# Matching Charge and Grease on a Beta-Lactamase Surface

The binder in this study covers a patch of its target where an exposed strand edge runs beside water-shy helices, with charged residues around the rim. The target is a class D beta-lactamase from a Xanthomonadales bacterium, possibly one domain of it; enzymes of this class break down beta-lactam antibiotics. The binder is a 67-residue minibinder.

Target sequence: MFRASLNDSLRISAIEQVEFLRRLADGKLPFSEGAQETVRRITIVEAAPGWILHAKTGWATHGAADGKADLGWVVGWLERDGRRWFYALNIDMPDPADAAKRLPLARRLLADIGAFGQRP

Starting binder sequence: MAERRLFPAVIVTDDGDVYIVDDRVSPEEYERRRANLEDFAHLRAVRVPPDSPFGRMLAAALARRRR

Folding the sequences together gives this model.
Amino acid sequence: MFRASLNDSLRISAIEQVEFLRRLADGKLPFSEGAQETVRRITIVEAAPGWILHAKTGWATHGAADGKADLGWVVGWLERDGRRWFYALNIDMPDPADAAKRLPLARRLLADIGAFGQRP
Amino acid sequence: MAERRLFPAVIVTDDGDVYIVDDRVSPEEYERRRANLEDFAHLRAVRVPPDSPFGRMLAAALARRRR
């Protein structure tokens, strides 16, 4: 039973990543504005009339001694009508094909809370 | 038995609303769900009430972690 809870670690990391992204979007990181603007631009993965979706994916391998599936993550934000929804998502990836689920799941969760503005 | 949280996502808005996927489950159920991640359609982002103890903790953590 003694294992650090992966859920608690993921929650802390997700909160910290959201805070980092908010500062990036506001231009408040300790880097040049040109550098921050470049990162904001290259993270755009989809744009449509009325919104822009930013994303950055990642993939962390666990050590063999842990016996755990790899960890996939995606972080970013959606921009719509001058408002932003910052997100951080992590999933276990027991199969490399699971990596393709990262962005679609994040997009689905954003859509579920109405972030894209699609209402009945 | 201690419950575990399924925590694949957090969403924070400019207005300070926080949404998380937060299911409290037995350790056995957690391992079962983690193994079947293809069924992501069952995950729902649930708004964390800002006046709840958890919501206040998250808001304070987000405010203090500003960089």

Both the structures and the verdicts below are computed, inferred from predicted complexes and not measured in a laboratory.

In the starting model, binder strand 1 (residues 8 to 13) lay along the target strand holding R84, F86, A88 and N90, pairing backbone to backbone. Binder V10, I11 and V12 faced target A14, V18, W85, L109, L110 and I113. Binder D14 formed a salt bridge with target R84, F40 and L43 rested on L105, and helix 3 placed L58, L62 and R65 near I15, E16 and E19.

## 1. E3R + H42G + A61E

The first variant carried E3R, H42G and A61E. The modelled interface held steady, and the starting design remained the running best. Positions 3 and 42 lie in binder loops and had no lasting target contact before or after. A61, on helix 3, had none either, and its glutamate only grazed target I15. Changes this far from the target would be expected to matter little.

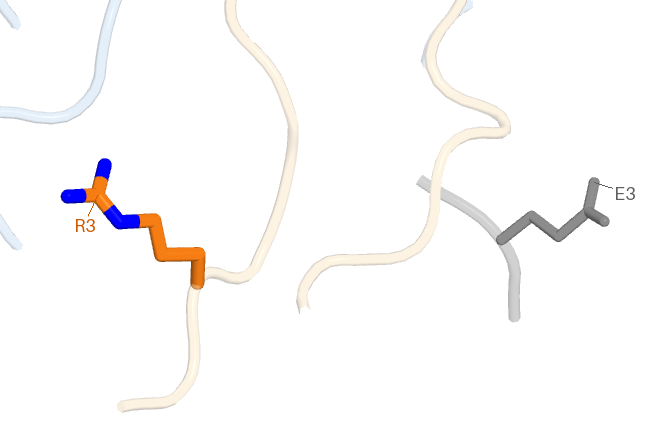
Close-up of E3R, with the old binder laid onto the new pose, the old side chain gray and the new one orange; no target residue, which would be blue, is close enough to be drawn. Throughout, dashed lines are the polar contacts of just the one model drawn; the text follows the consensus of the predictions, so the two can differ.

## 2. P8E + D14N + D15S

This variant changed P8 at the start of strand 1 to glutamate, and the loop residues D14 and D15 to asparagine and serine. The modelled interface was essentially unchanged, so none of the changes was kept. E8 retained the backbone pairing with target N90 and added a salt bridge with R11. N14 lost the salt bridge with R84 but still hydrogen-bonded to the backbone of R84, and to that of G82. S15 gave up a faint contact with R83. A charge pair gained at one site and lost at another may have roughly cancelled.

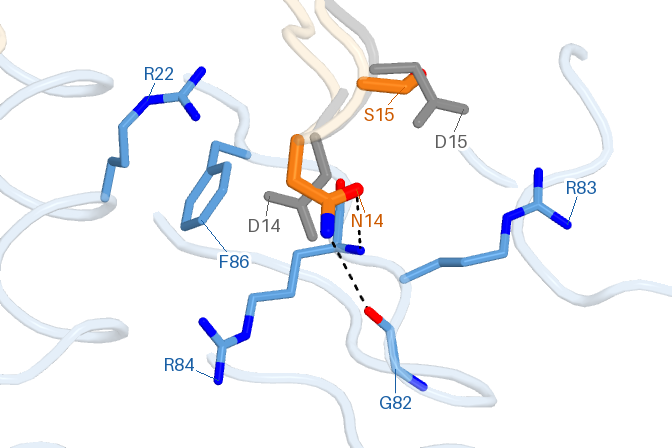
Close-up of D14N and D15S, with target residues R22, G82, R83, R84 and F86.

## 3. I11L + R66E

Here I11, in the middle of strand 1, became leucine, and R66, near the end of helix 3, became glutamate. The modelled interface deteriorated, and the running best stood. I11 had been nestled among target W85, L109, L110 and I113, while R66 lay close to E19 and R23. The variant's complex was not predicted reliably, so its new contacts are unknown. One inference is that E66 set a negative charge near the like charge of E19; the part played by I11L cannot be separated.

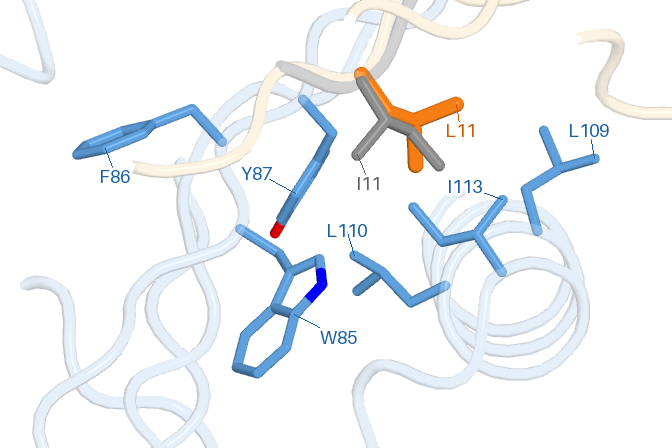
Close-up of I11L, with target residues W85, F86, Y87, L109, L110 and I113.

## 4. R5E + F7Y + D14L + D15E

Four loop positions changed together: R5E, F7Y, D14L and D15E. The modelled interface deteriorated badly, and the running best was untouched. R5 had rested against target N7 and R11, and F7 had no settled contact. D14 had paired with R84 through both charge and hydrogen bonds, and D15 sat near R83. The model gave no trustworthy placement for the variant. Leucine offers neither charge nor a hydrogen-bonding side chain, a plausible cost beside R84, though four simultaneous changes leave the blame shared.

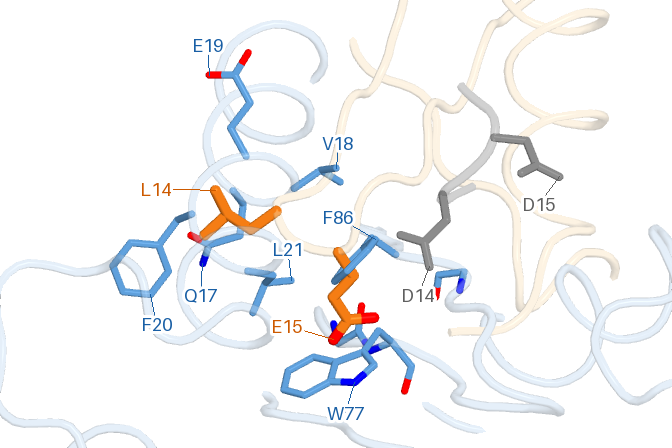
Close-up of D14L and D15E, laid onto the earlier design's pose, with target residues Q17, V18, E19, F20, L21, G76, W77, W85 and F86.

## 5. L6K + A41S + R44N

The next variant combined L6K in the N-terminal loop, A41S on helix 2 and R44N in the loop that follows. The modelled interface deteriorated, and nothing was carried forward. All three original residues had made only light contact: L6 with target N7, A41 with R108, and R44 with L109 and D112. No dependable pose emerged for the variant, and such slight contacts do not explain the result.

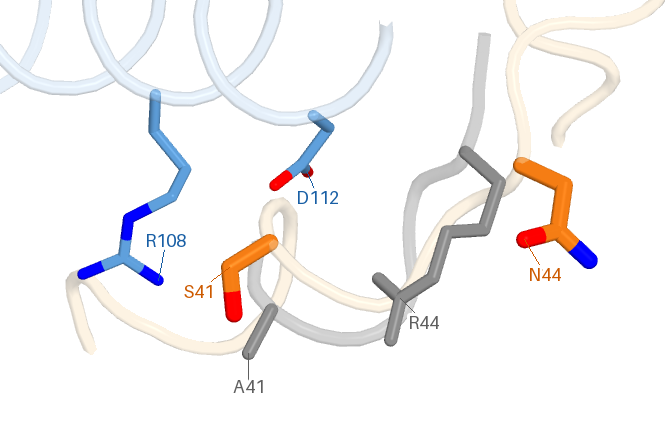
Close-up of A41S and R44N, with target residues R108 and D112.

## 6. P8Q + V10L

Two strand 1 residues changed, P8 to glutamine and V10 to leucine. The modelled interface improved, and both changes entered the running best. Q8 kept the backbone pairing with target N90 and added contact with L10. L10 of the binder kept its pairing with A88 and reached I15 and V18 as well as A14. The binder also shifted, bringing F7 against L89 and L109, while L62 left I15. Leucine's larger greasy side chain suits this water-shy surface, a likely contributor, although P8Q was not tested apart from it.

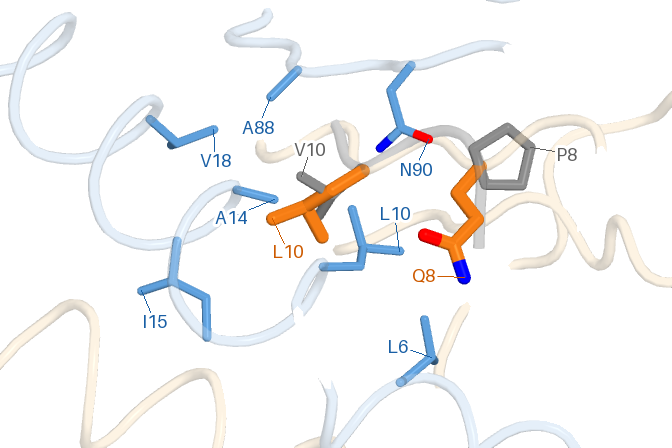
Close-up of V10L and P8Q, with target residues L6, L10, A14, I15, V18, A88 and N90.

## 7. L37Y + A61L

This variant placed tyrosine at L37 on helix 2 and leucine at A61 on helix 3. The modelled interface came out level, and the running best was retained. Y37 kept its contact with target K101 but exchanged L105 for I91. L61 stayed on I15 and added F2. Elsewhere R65 gained a salt bridge with E19, while F40 lost I91. The gains and losses look balanced, in keeping with the result.

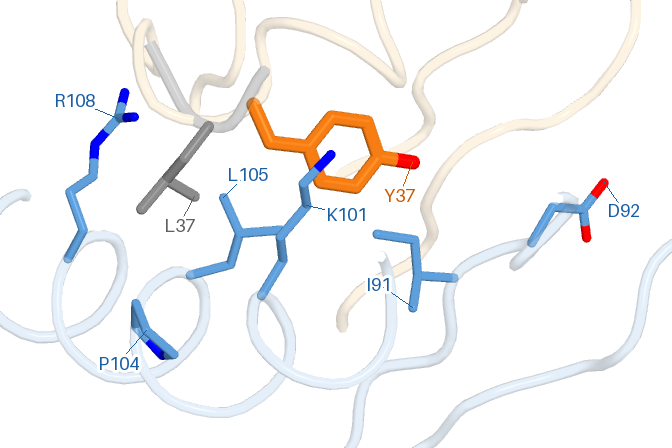
Close-up of L37Y, with target residues I91, D92, K101, P104, L105 and R108.

## 8. Q8W + D14F + A35S + P53D

Two large aromatic residues, Q8W and D14F, arrived with A35S on helix 1 and P53D on helix 3. The modelled interface deteriorated, and the changes were dropped. W8 kept the pairing with target N90 but moved from L10 to A14. D14 had by now formed salt bridges with both R22 and R84; F14 lay against R83, R84 and W85 without them. Positions 35 and 53 had little or no contact either way. The loss of negative charge between two arginines is a reasonable inference for part of the decline, though the whole binder also shifted.

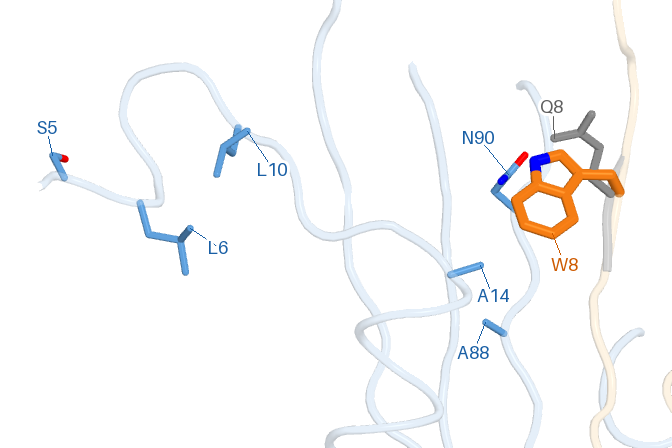
Close-up of Q8W, with target residues S5, L6, L10, A14, A88 and N90.

## 9. D14S + Y19S

Serine replaced both D14 and Y19, the latter on strand 2. The modelled interface deteriorated, leaving the running best in place. S14 still hydrogen-bonded to the backbone of target R84, but the salt bridges with R22 and R84 were gone. Y19 had covered I113; S19 reached nothing steadily. Serine is small and uncharged, so either loss could have contributed, and the pair cannot be separated. New contacts from L58 to target L10 and from L62 to I15 did not make up the difference.

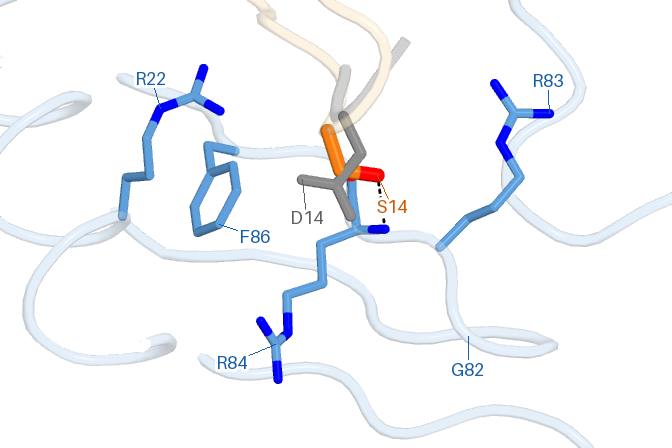
Close-up of D14S, with target residues R22, G82, R83, R84 and F86.

## 10. A9F + L10K + Y30N + F54V

Strand 1 took A9F and L10K, helix 1 took Y30N, and helix 3 took F54V. The modelled interface deteriorated severely, and none of the four was kept. A9 had sat on target L89, L10 among A14, I15 and V18, Y30 beside D92 and P94 with a hydrogen bond to D92, and F54 on L6. The new arrangement could not be modelled with confidence. A charged lysine facing the greasy trio at position 10 is a plausible culprit, but not an isolated one.

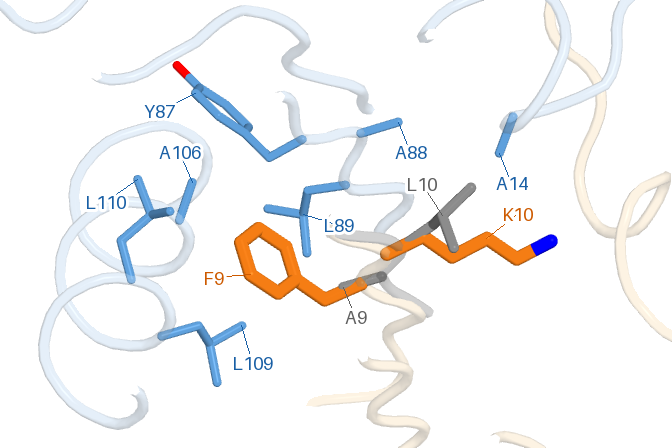
Close-up of L10K and A9F, with target residues A14, Y87, A88, L89, A106, L109 and L110.

## 11. L10N + F40Y

Asparagine went in at L10, and tyrosine at F40 on helix 2. The modelled interface deteriorated, and the running best stayed. N10 preserved the backbone pairing with target A88 and the contact with A14, but lost I15 and V18. Y40 kept I91 and L105 and even added K101. The likelier weakness is therefore N10, whose short polar side chain matches the greasy surface poorly; this remains an inference.

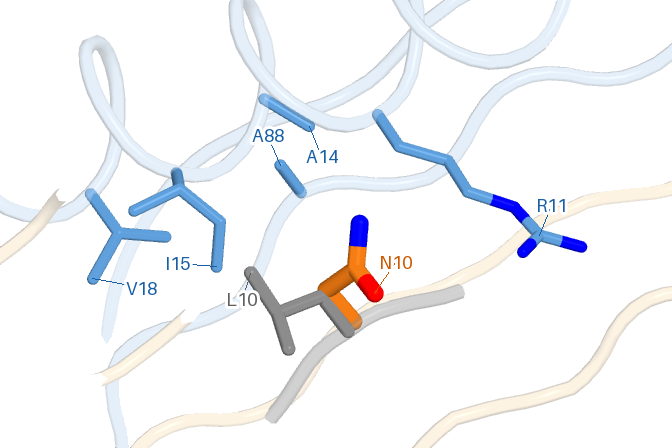
Close-up of L10N, with target residues R11, A14, I15, V18 and A88.

## 12. L10Y + F54Q

Position 10 changed again, this time to tyrosine, alongside F54Q on helix 3. The modelled interface was much the same, and the running best did not change. Y10 reproduced every contact of the leucine: target A14, I15 and V18, plus the pairing with A88. Q54 lost F54's contact with L6. R5 and R66 gained polar contacts with N7 and E19, while I11 lost L109. A large, mostly nonpolar ring can evidently cover the same ground in the model.

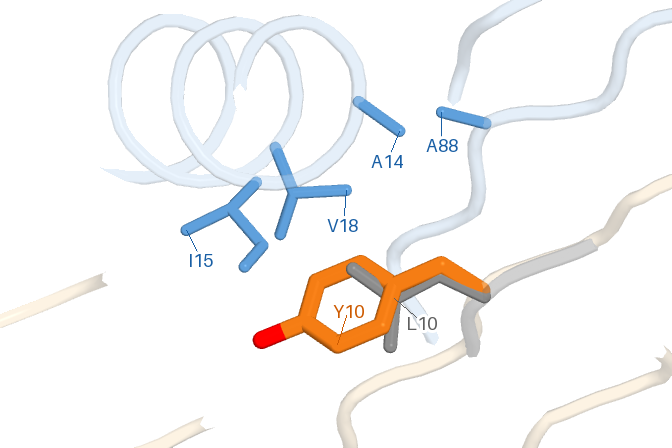
Close-up of L10Y, with target residues A14, I15, V18 and A88.

## 13. F7A + A61E

This variant trimmed F7 in the N-terminal loop to alanine and put glutamate at A61. The modelled interface improved, and both changes were adopted. That is not obvious from the contacts. F7 had touched target L89, I91, L105 and L109, whereas A7 only brushed N90 and I91. E61 also held I15 more loosely than A61 had. In return, L43 settled on L105 and R66 formed a salt bridge with E19. These gains may have helped, but they do not fully account for the improvement.

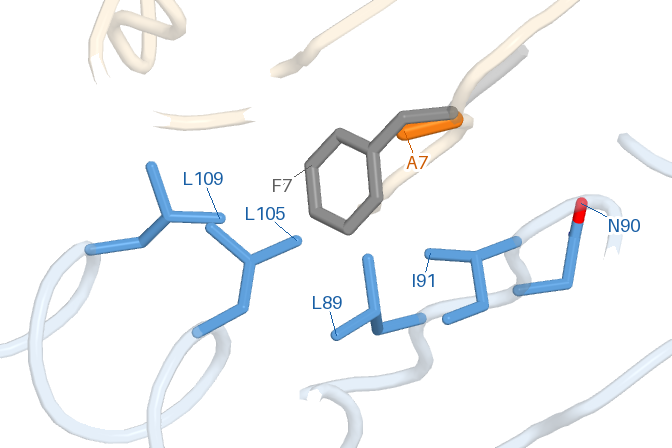
Close-up of F7A, with target residues L89, N90, I91, L105 and L109.

## 14. F40H + L58A + R66Q

Helix 2 received F40H, while helix 3 received L58A and R66Q. The modelled interface deteriorated, and the running best held. H40 kept target L105 but lost I91 and K101. A58 touched I15 as lightly as L58 had. R66 had paired with E19, and Q66 retained only a weak contact there. Losing a positive charge beside an acidic residue is one plausible cause, though the three changes were not separated.

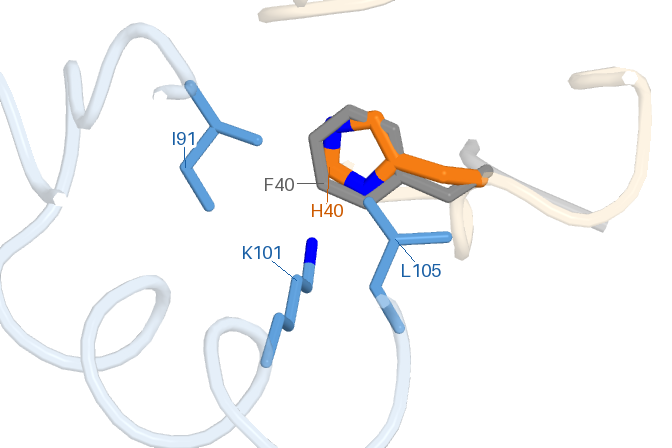
Close-up of F40H, with target residues I91, K101 and L105.

## 15. A2P + A45P + F54E

Proline replaced A2 and A45, both in loops, and glutamate replaced F54. The modelled interface improved, and all three changes joined the running best. P2 remained clear of the target. P45 lay firmly against target L109, D112 and I113, where A45 had made only slight contact. E54 gave up F54's contact with R11. Proline's larger nonpolar surface offers a reasonable explanation at position 45, but the credit belongs to the set.

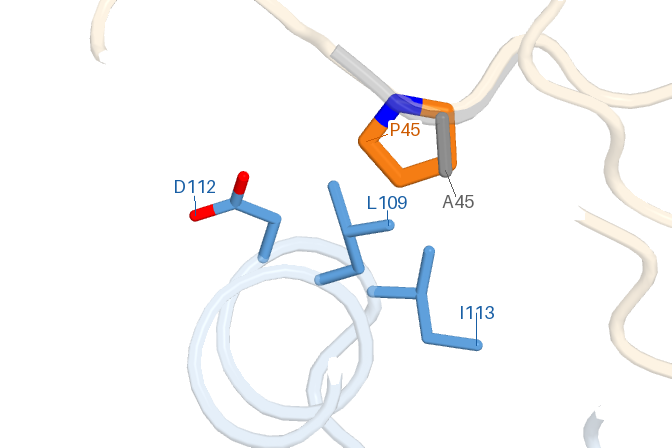
Close-up of A45P, with target residues L109, D112 and I113.

## 16. D23P + D39A

One change fell in a loop, D23P, and one on helix 2, D39A. The modelled interface deteriorated, and neither was kept. Position 23 was away from the target in both versions, and D39 had only a marginal contact with target K101, which A39 lost. Other losses appeared at a distance: Q8 no longer hydrogen-bonded to N90, and P45 left L109. The direct contacts are too few to explain the decline.

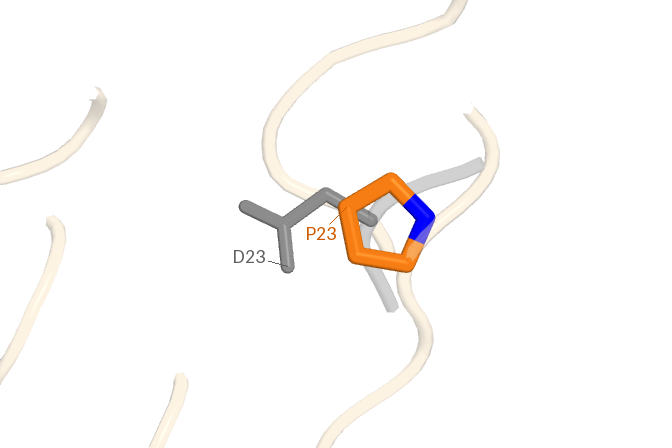
Close-up of D23P; no target residue is close enough to be drawn.

## 17. V21A + D23P + F40L + H42R

D23P returned, now with V21A on strand 2, F40L on helix 2 and H42R in a loop. The modelled interface improved, and all four changes were carried forward. A21 touched target L109 more lightly than V21 had. L40 kept L105 but gave up I91, K101 and a backbone hydrogen bond to R108. Positions 23 and 42 reached nothing. Elsewhere, R5 gained a salt bridge with D8, Q8 met R11, and A9 met L109. The new pairing of opposite charges may have helped, but no single change can claim the result.

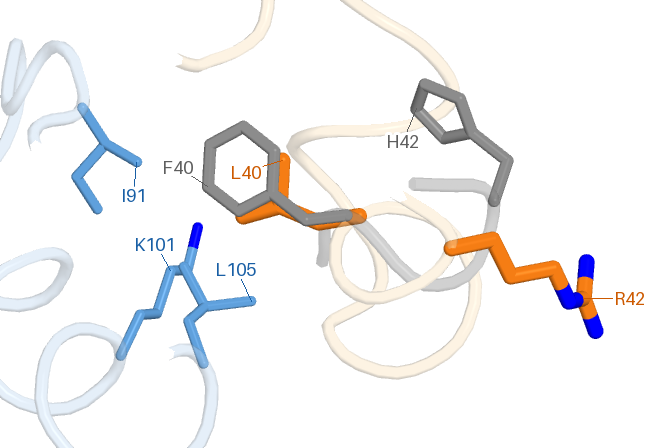
Close-up of F40L and H42R, with target residues I91, K101 and L105.

## 18. Q8Y + D14V

Tyrosine replaced Q8, and valine replaced D14. The modelled interface deteriorated sharply, and the running best was kept. Q8 had hydrogen-bonded to target D8 and N90 and rested on L10 and R11; Y8 only skimmed N90. V14 touched R84 and W85 but could form no salt bridge with R22 or R84. The binder shifted, and its L10 moved from A14 to L89 and L109. An uncharged side chain facing two arginines is a likely part of the problem, with Q8Y perhaps adding to it.

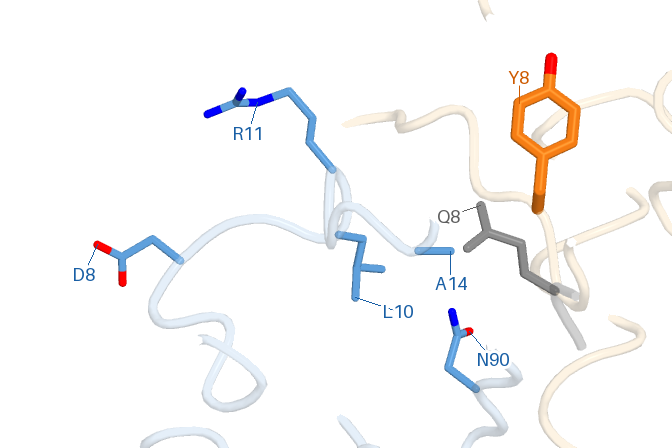
Close-up of Q8Y, with target residues D8, L10, R11, A14 and N90.

## 19. T13D + E61L

Aspartate went in at T13, the end of strand 1, and leucine at E61. The modelled interface deteriorated, and the running best stood. D13 kept its contact with target W85 and gained a salt bridge with R83, which alone might have looked favorable. L61 stayed on I15 but lost I12, and E38 lost its salt bridge with R108. These contacts do not settle which change did the harm.

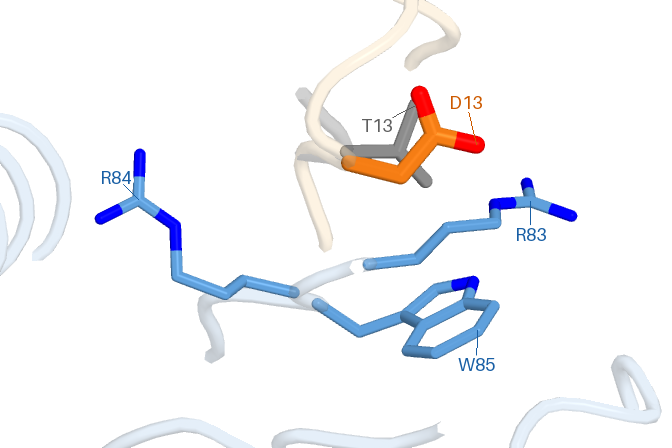
Close-up of T13D, with target residues R83, R84 and W85.

## The best design

The best design was the variant that added V21A + D23P + F40L + H42R to the earlier gains. Its modelled interface was far better than that of the starting binder.

Final binder sequence: MPERRLAQALIVTDDGDVYIADPRVSPEEYERRRANLEDLARLRPVRVPPDSPEGRMLAAELARRRR

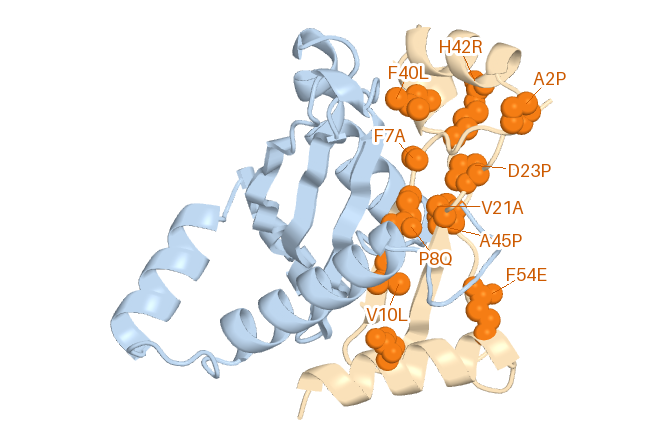
The whole final complex, with the target pale blue, the binder pale orange, and the side chains that differ from the start shown as orange spheres.

## What this target wants from a binder

The predictions favor a strand laid along target residues R84 to N90, with alternate jobs for its side chains. Position 10 needs a large, mostly nonpolar residue against A14, I15 and V18: leucine arrived with an improvement and tyrosine held level, while variants with asparagine or lysine declined. I11 fills the space by W85, L109 and I113, and its one replacement, leucine, came with a loss.

Position 14 favors aspartate, whose charge answers R22 and R84. Asparagine was tolerated in one combination; every variant with serine, phenylalanine, leucine or valine there fared worse, always alongside other changes. At position 8, glutamine sits well near D8, R11 and N90, and glutamate was tolerated, whereas tryptophan and tyrosine both accompanied losses.

Around the edge, R65 and R66 suit the acidic E16 and E19, and both variants that removed the charge of R66 declined. Y19 and P45 cover I113, and leucine at 40 is enough to meet L105. Position 7 seems to prefer a small residue, though the contacts do not say why.

What to avoid is charge or short polar groups against the greasy helix face, and uncharged side chains between the arginines. More contact is no guarantee: F7A and F40L both lost contacts within variants that improved. D23P appeared in one decline and one improvement, a reminder that a change is judged here only in the company it keeps.